Researcher: The target is the osmotically inducible protein OsmC from Synechococcales: MTSRTFQFRLRSSQGGPELTSQSVELERLSEEGDWQPQNPSLSTPPFRLHLIALLLCLHVHLISEARERQIPLQQVLADLSVTVSNSWDLEAVVAAFQLRLDPGASAEARAHASDEAIGAMRQRMQHSPVPRNRPAAVPMTLTIALQN

The starting nanobody is: QVQLVESGGGSVQAGGSLRLSCAASGYTSSILSMGWFRQAPGKEREGVAALITLTGITYYADSVKGRFTVSLDNAKNTVYLQMNSLKPEDTALYYCAAPPRLLGRRILKKDMDYWGQGTQVTVSA

How does it sit?

Modeller: All structures and binding effects here are computed predictions, not measurements. Numbering runs sequentially along each chain, with no antibody scheme.

The nanobody lies across the target's strands. In CDR1, L32 rests on target D79 and A96. In CDR2, I52, T55 and I57 cover target Q7, T5 and T83, L54 lies on a patch around target S81 and V94, and Y59 meets target G33. In CDR3, R101 forms a salt bridge with target D79, despite the nearby positive charges of target R9 and R11. Binder L102 nestles among target Q7, W35, D79 and S81, and binder R105 pairs with target D34.

Researcher: What does the first trial, S30N in CDR1, do?

Modeller: It is predicted to destabilize the complex greatly. The serine grazes target T143, while the asparagine finds no lasting partner, and binder L54 and T55 lose target T83. These modest changes do not fully explain the drop.

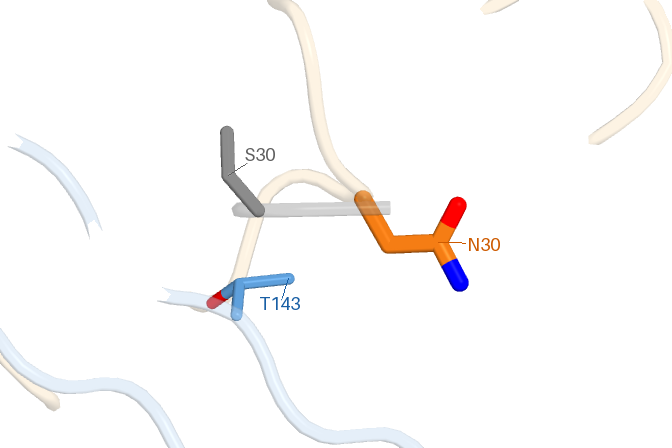
S30N near target T143, with the old side chain gray, the new one orange and the target blue. Each close-up shows one of several predicted models, with close polar atoms joined by dashes; the description keeps to bonds found in a majority of the models.

Researcher: And Y27F, in the same loop?

Modeller: That is predicted to be very harmful. With the hydroxyl removed, a faint contact with target T143 disappears. Binder I52 also leaves target Q7, and binder L54 leaves target S81 and V82, suggesting an effect on how CDR2 sits.

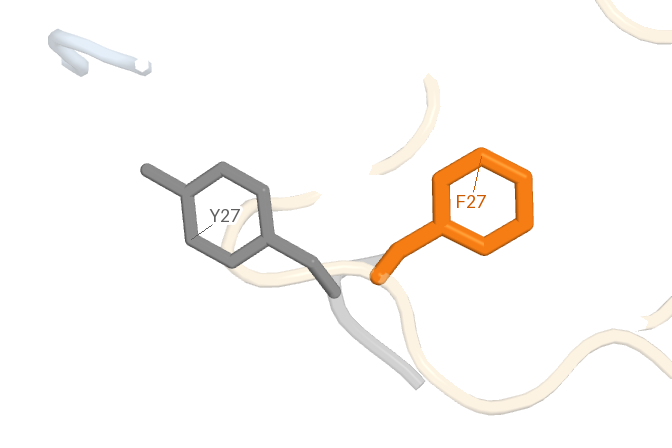
Y27F, with the old binder laid onto the new pose and no target residue close enough to draw.

Researcher: What about R101Y with R105S in CDR3?

Modeller: The pair is predicted to be severely damaging, and the nanobody cannot be placed reliably. Neutral side chains cannot keep the salt bridges to target D79 and D34, a plausible cause, though the two mutations cannot be judged separately.

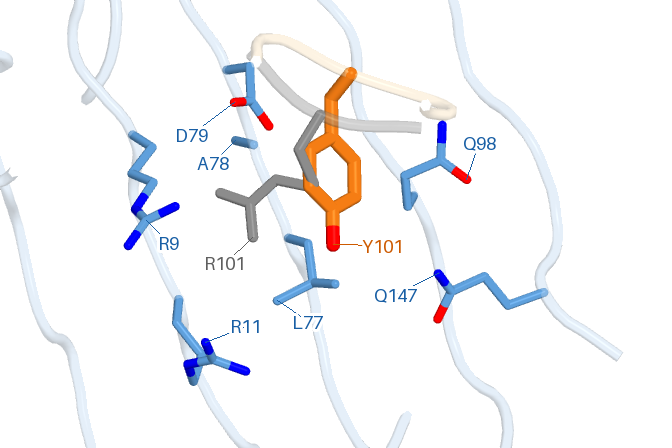
R101Y laid onto the earlier pose, near target R9, R11, L77 and D79.

Researcher: How do Y27R and I57R fare on the starting design?

Modeller: Together they are predicted to stabilize the complex, and this becomes the parent for further mutations. In CDR2, I57 only leans on target T5. Arginine keeps that contact, and its long, polar side chain adds hydrogen bonds to target Q7 and the backbone of target S30 and E31. Binder T55 also bonds to target Q7. Binder R27 has no persistent contact here, so R57 looks the likelier contributor, but neither is isolated.

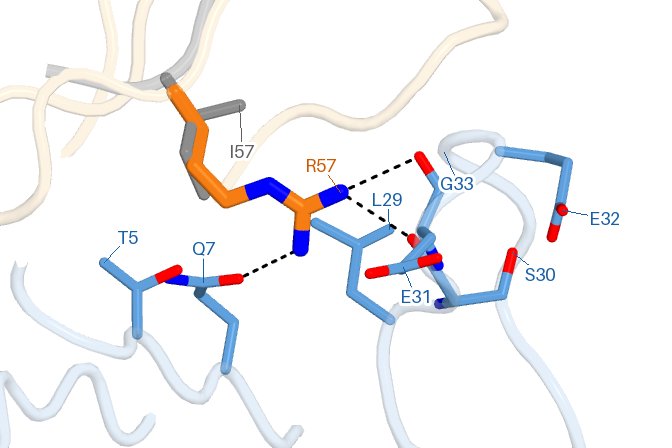
I57R among target T5, Q7, S30 and E31.

Researcher: What happens with L102M in CDR3?

Modeller: It is predicted to be helpful and is carried forward. Methionine stays against target Q7, W35 and D79 but leaves S81. The backbone hydrogen bond to target D79 is joined by others to R9 and W35, perhaps because an unbranched side chain lets the loop settle better. Binder P100 reaches target L77 and binder D113 bonds to target Q147, while CDR2 gives up some packing.

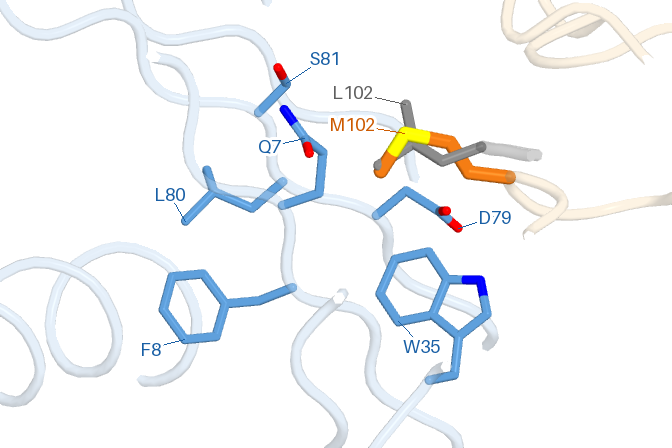
L102M beside target Q7, W35, D79 and S81.

Researcher: Suppose R27W, P100Q, R101F and G104F come together.

Modeller: They are predicted to destabilize the complex sharply, leaving no dependable pose. In the parent, R27 now pairs with target D115, P100 touches target L77, R101 lies along target R9 and R11, and G104 skims target L29, G33 and W35. Lost charge, added bulk or a changed loop shape could each be responsible.

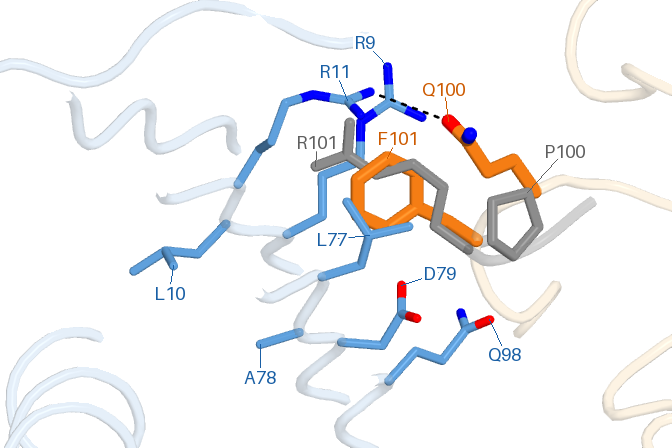
R101F and P100Q with target R9, R11, L77 and D79.

Researcher: And M102D alone?

Modeller: This mutation is predicted to be highly damaging, and the binding arrangement becomes uncertain. Aspartate would put a negative charge where methionine fits against target W35 and D79. Partly burying it beside another carboxylate is probably costly.

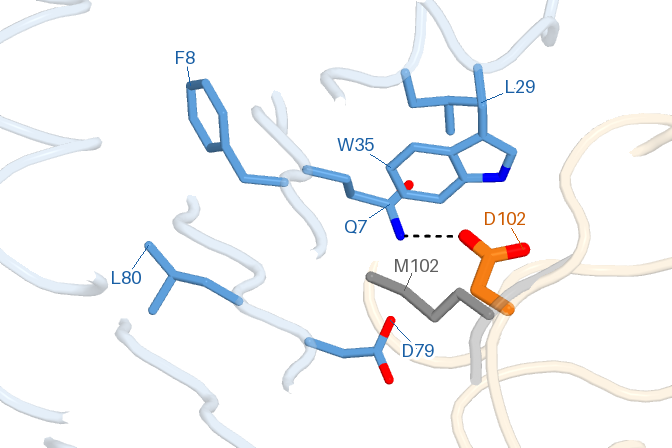
M102D near target Q7, W35 and D79.

Researcher: What does S30N do alongside G104F?

Modeller: The combination is predicted to be very harmful, again with no trustworthy placement. The parent's S30 has a backbone hydrogen bond to target Q98, and its G104 lies close to target L29 and W35. A phenyl ring may crowd that spot, but this trial cannot assign the blame.

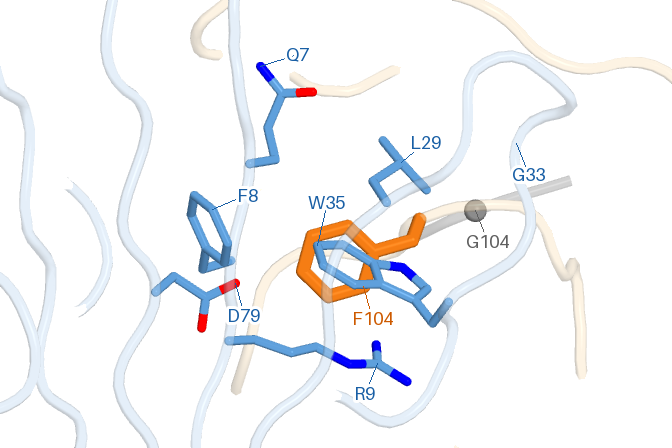
G104F laid onto the earlier pose, near target L29, G33 and W35.

Researcher: How about R27Y, R57I, M102L and K110R?

Modeller: This set is predicted to destabilize the complex substantially. It amounts to the starting design plus K110R, a position without lasting target contact before or after. Gone are the salt bridge from binder 27 to target D115, the hydrogen bond from 57 to target E31, and the backbone bonds from 102 to target R9 and W35. That is consistent with undoing the earlier gains.

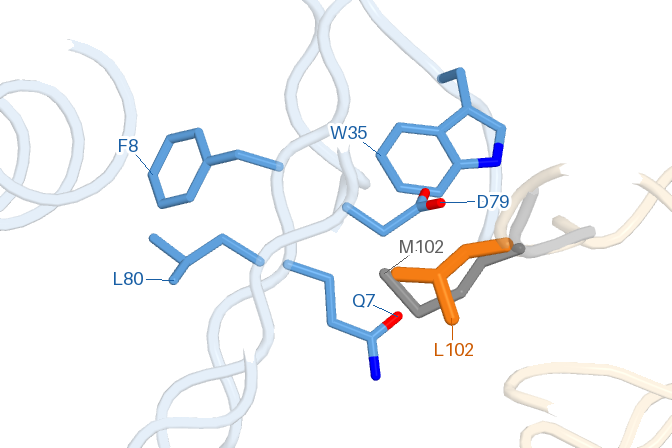
M102L against target Q7, W35 and D79.

Researcher: And R101W with R105F?

Modeller: These are predicted to be severely damaging, and no clear pose emerges. The parent's R101 sits beside target R9 and R11, so removing its charge might seem attractive. Any relief is apparently outweighed, perhaps by the rings' bulk or by losing the salt bridge from binder R105 to target D34.

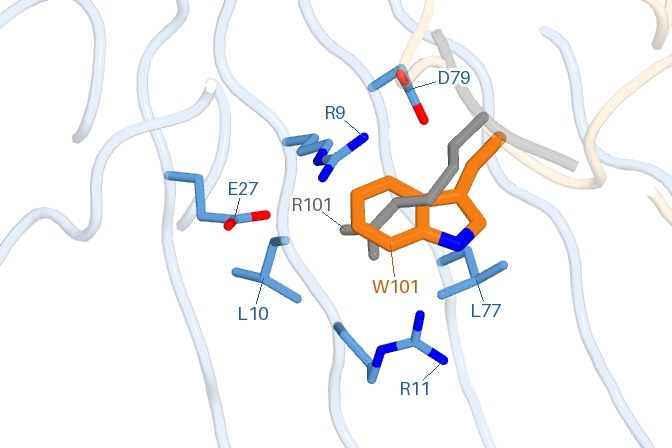
R101W laid onto the earlier pose, near target R9, R11, L77 and D79.

Researcher: What comes of R101Q with M102F?

Modeller: They are predicted to be strongly harmful. Glutamine hydrogen bonds to target R11 and D79 and to the backbone of L10 and A78. Phenylalanine meets target W35, D79 and S81, but lacks methionine's contact with Q7 and its backbone bond to W35. The interface still looks well connected, so the contacts do not explain so large a loss.

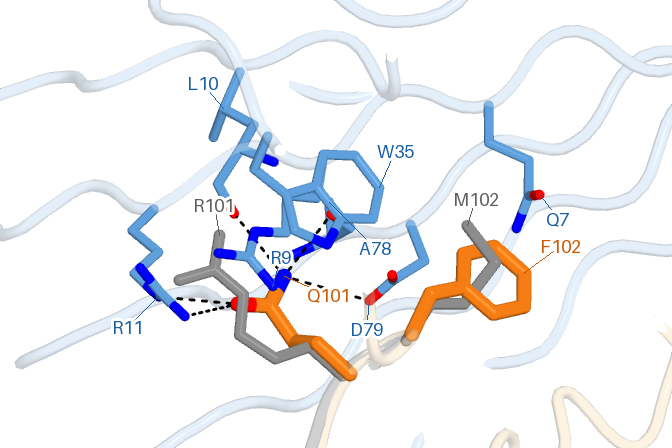
M102F and R101Q among target Q7, R9, R11, W35 and D79.

Researcher: What about S30N, P99A, R105P and R106K?

Modeller: That set is predicted to be advantageous, giving a new parent with a shifted pose. Binder P105 gives up arginine's salt bridge and backbone hydrogen bond and rests its ring on target L29 and G33. Binder K106 pairs with target D34, as R106 does in the previous parent, and also touches G33. Binder N30 keeps the bond to target Q98 and adds one to the backbone of target L146. Position 99 of the binder has no stable contact either way.

Binder R27, L54 and T55 gain target N148, T143 and V94 respectively, while R57, Y59 and P100 lose their contacts with target E31, G33 and L77. No single mutation earns the credit, and the first trial suggests that the effect of S30N may depend on its setting.

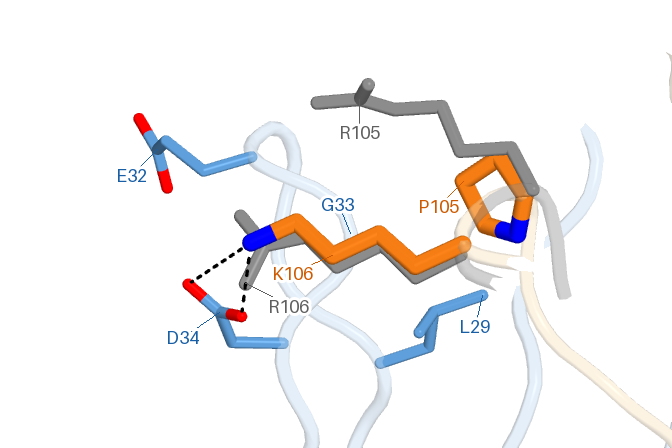
R105P and R106K near target L29, G33 and D34, with the old binder laid onto the new pose.

Researcher: On that parent, what do P100W and R101Y do?

Modeller: They are predicted to destabilize the complex greatly. Where proline only brushes the target, tryptophan touches target Q147 and makes a backbone bond to Q98. Tyrosine stays against target R9 and L77 but loses arginine's salt bridge to D79 and its bonds to the backbone of L10 and A78. Packing probably cannot replace that polar network, though the tryptophan may also contribute.

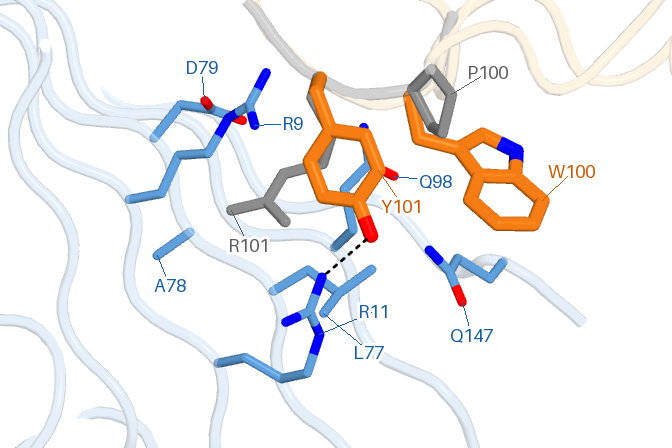
R101Y and P100W with target R9, L77, D79, Q98 and Q147.

Researcher: And G104I by itself?

Modeller: It is predicted to be very damaging. Isoleucine makes fuller contact with target L29 and W35 than glycine does, but binder P105 comes away from target G33. The loop may need glycine's small size or backbone freedom.

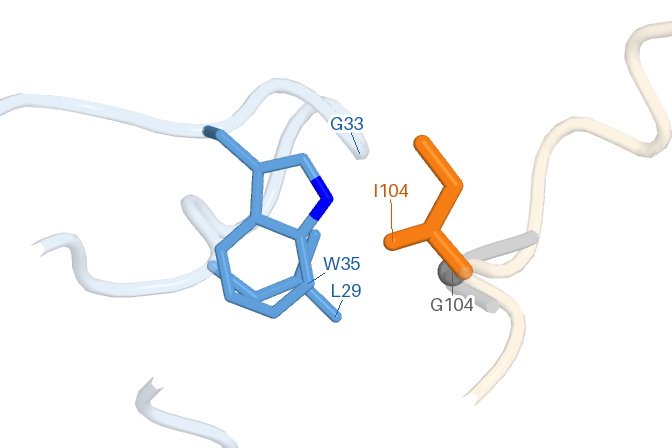
G104I beside target L29, G33 and W35.

Researcher: How do I31V, L32F, T55V and Y59W fare?

Modeller: The group is predicted to be harmful. Binder F32 keeps target A96 but trades D79 for Q98, and binder W59 loses tyrosine's hydrogen bond to target Q7. Binder V55 still meets target V94, and binder 31 remains unengaged. Elsewhere, binder R27 loses its packing against target N148. The larger rings may fit less well, but their effects are not separated.

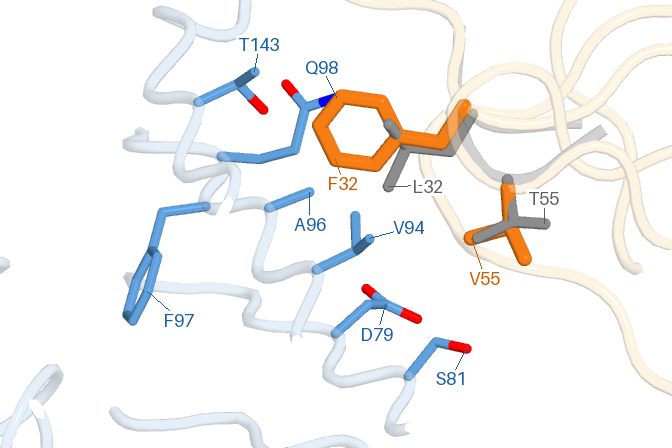
L32F and T55V with target D79, V94, A96 and Q98.

Researcher: And N30D, Y59D, P100E and P105L?

Modeller: These are predicted to destabilize the complex. Binder D30 loses the hydrogen bonds to target Q98 and L146, D59 loses target Q7, and L105 keeps target G33 but not L29. Binder E100 gains a backbone bond to target Q98, apparently too little to compensate. Added negative charge may also suit the surroundings of target D79 poorly.

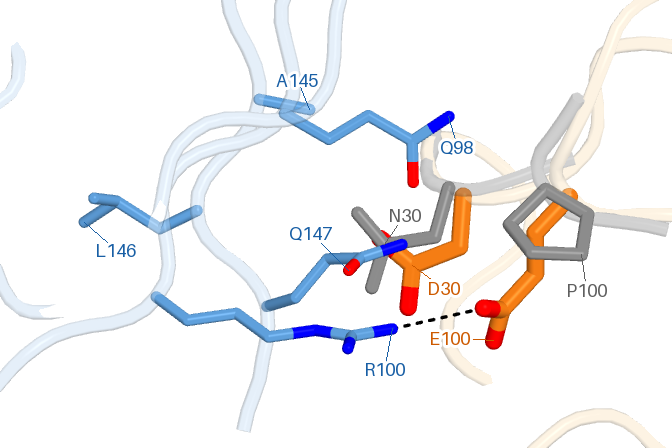
N30D and P100E near target Q98, L146 and Q147.

Researcher: Which design is best overall?

Modeller: The one carrying Y27R, S30N, I57R, P99A, L102M, R105P and R106K. It is predicted to form a far more stable complex than the start, with a confidently modelled interface.

Its sequence is: QVQLVESGGGSVQAGGSLRLSCAASGRTSNILSMGWFRQAPGKEREGVAALITLTGRTYYADSVKGRFTVSLDNAKNTVYLQMNSLKPEDTALYYCAAAPRMLGPKILKKDMDYWGQGTQVTVSA

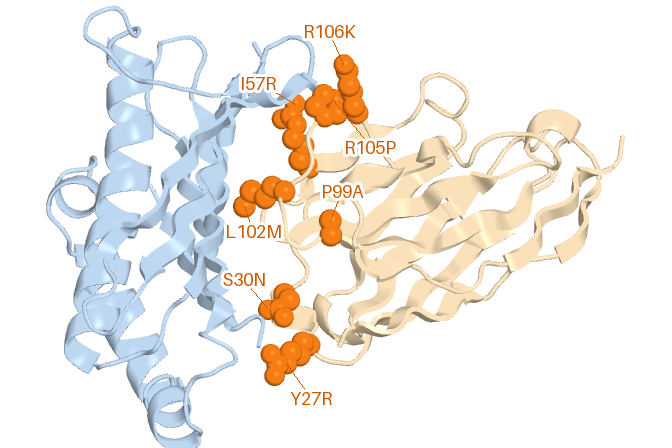
The whole final complex, with the target pale blue, the binder pale orange and side chains that differ from the start as orange spheres.

Researcher: So what does this target want from a binder?

Modeller: The predictions favor a CDR3 anchored at the target's acidic residues, with arginine at binder 101 for target D79 and a positive side chain, here K106, for target D34. Between them, they favor flexible, nonpolar methionine at 102, a backbone bond from L103 to target Q7, and glycine at 104. Proline at 105 fits against target L29 and G33 in the company of K106.

Around that core, they favor hydrogen bonding from binder R57 and Y59 to target T5 and Q7, and from binder R27 and N30 to the target's C-terminal stretch. Modest side chains at binder 32, 54 and 55 cover target A96, V94 and T143.

They argue against an acid at binder 102, bulk at 104, and adding several aromatic or acidic residues at once. Every variant replacing R101 also fares much worse, although each carries other mutations, so the nearby target arginines alone are a poor reason to remove it.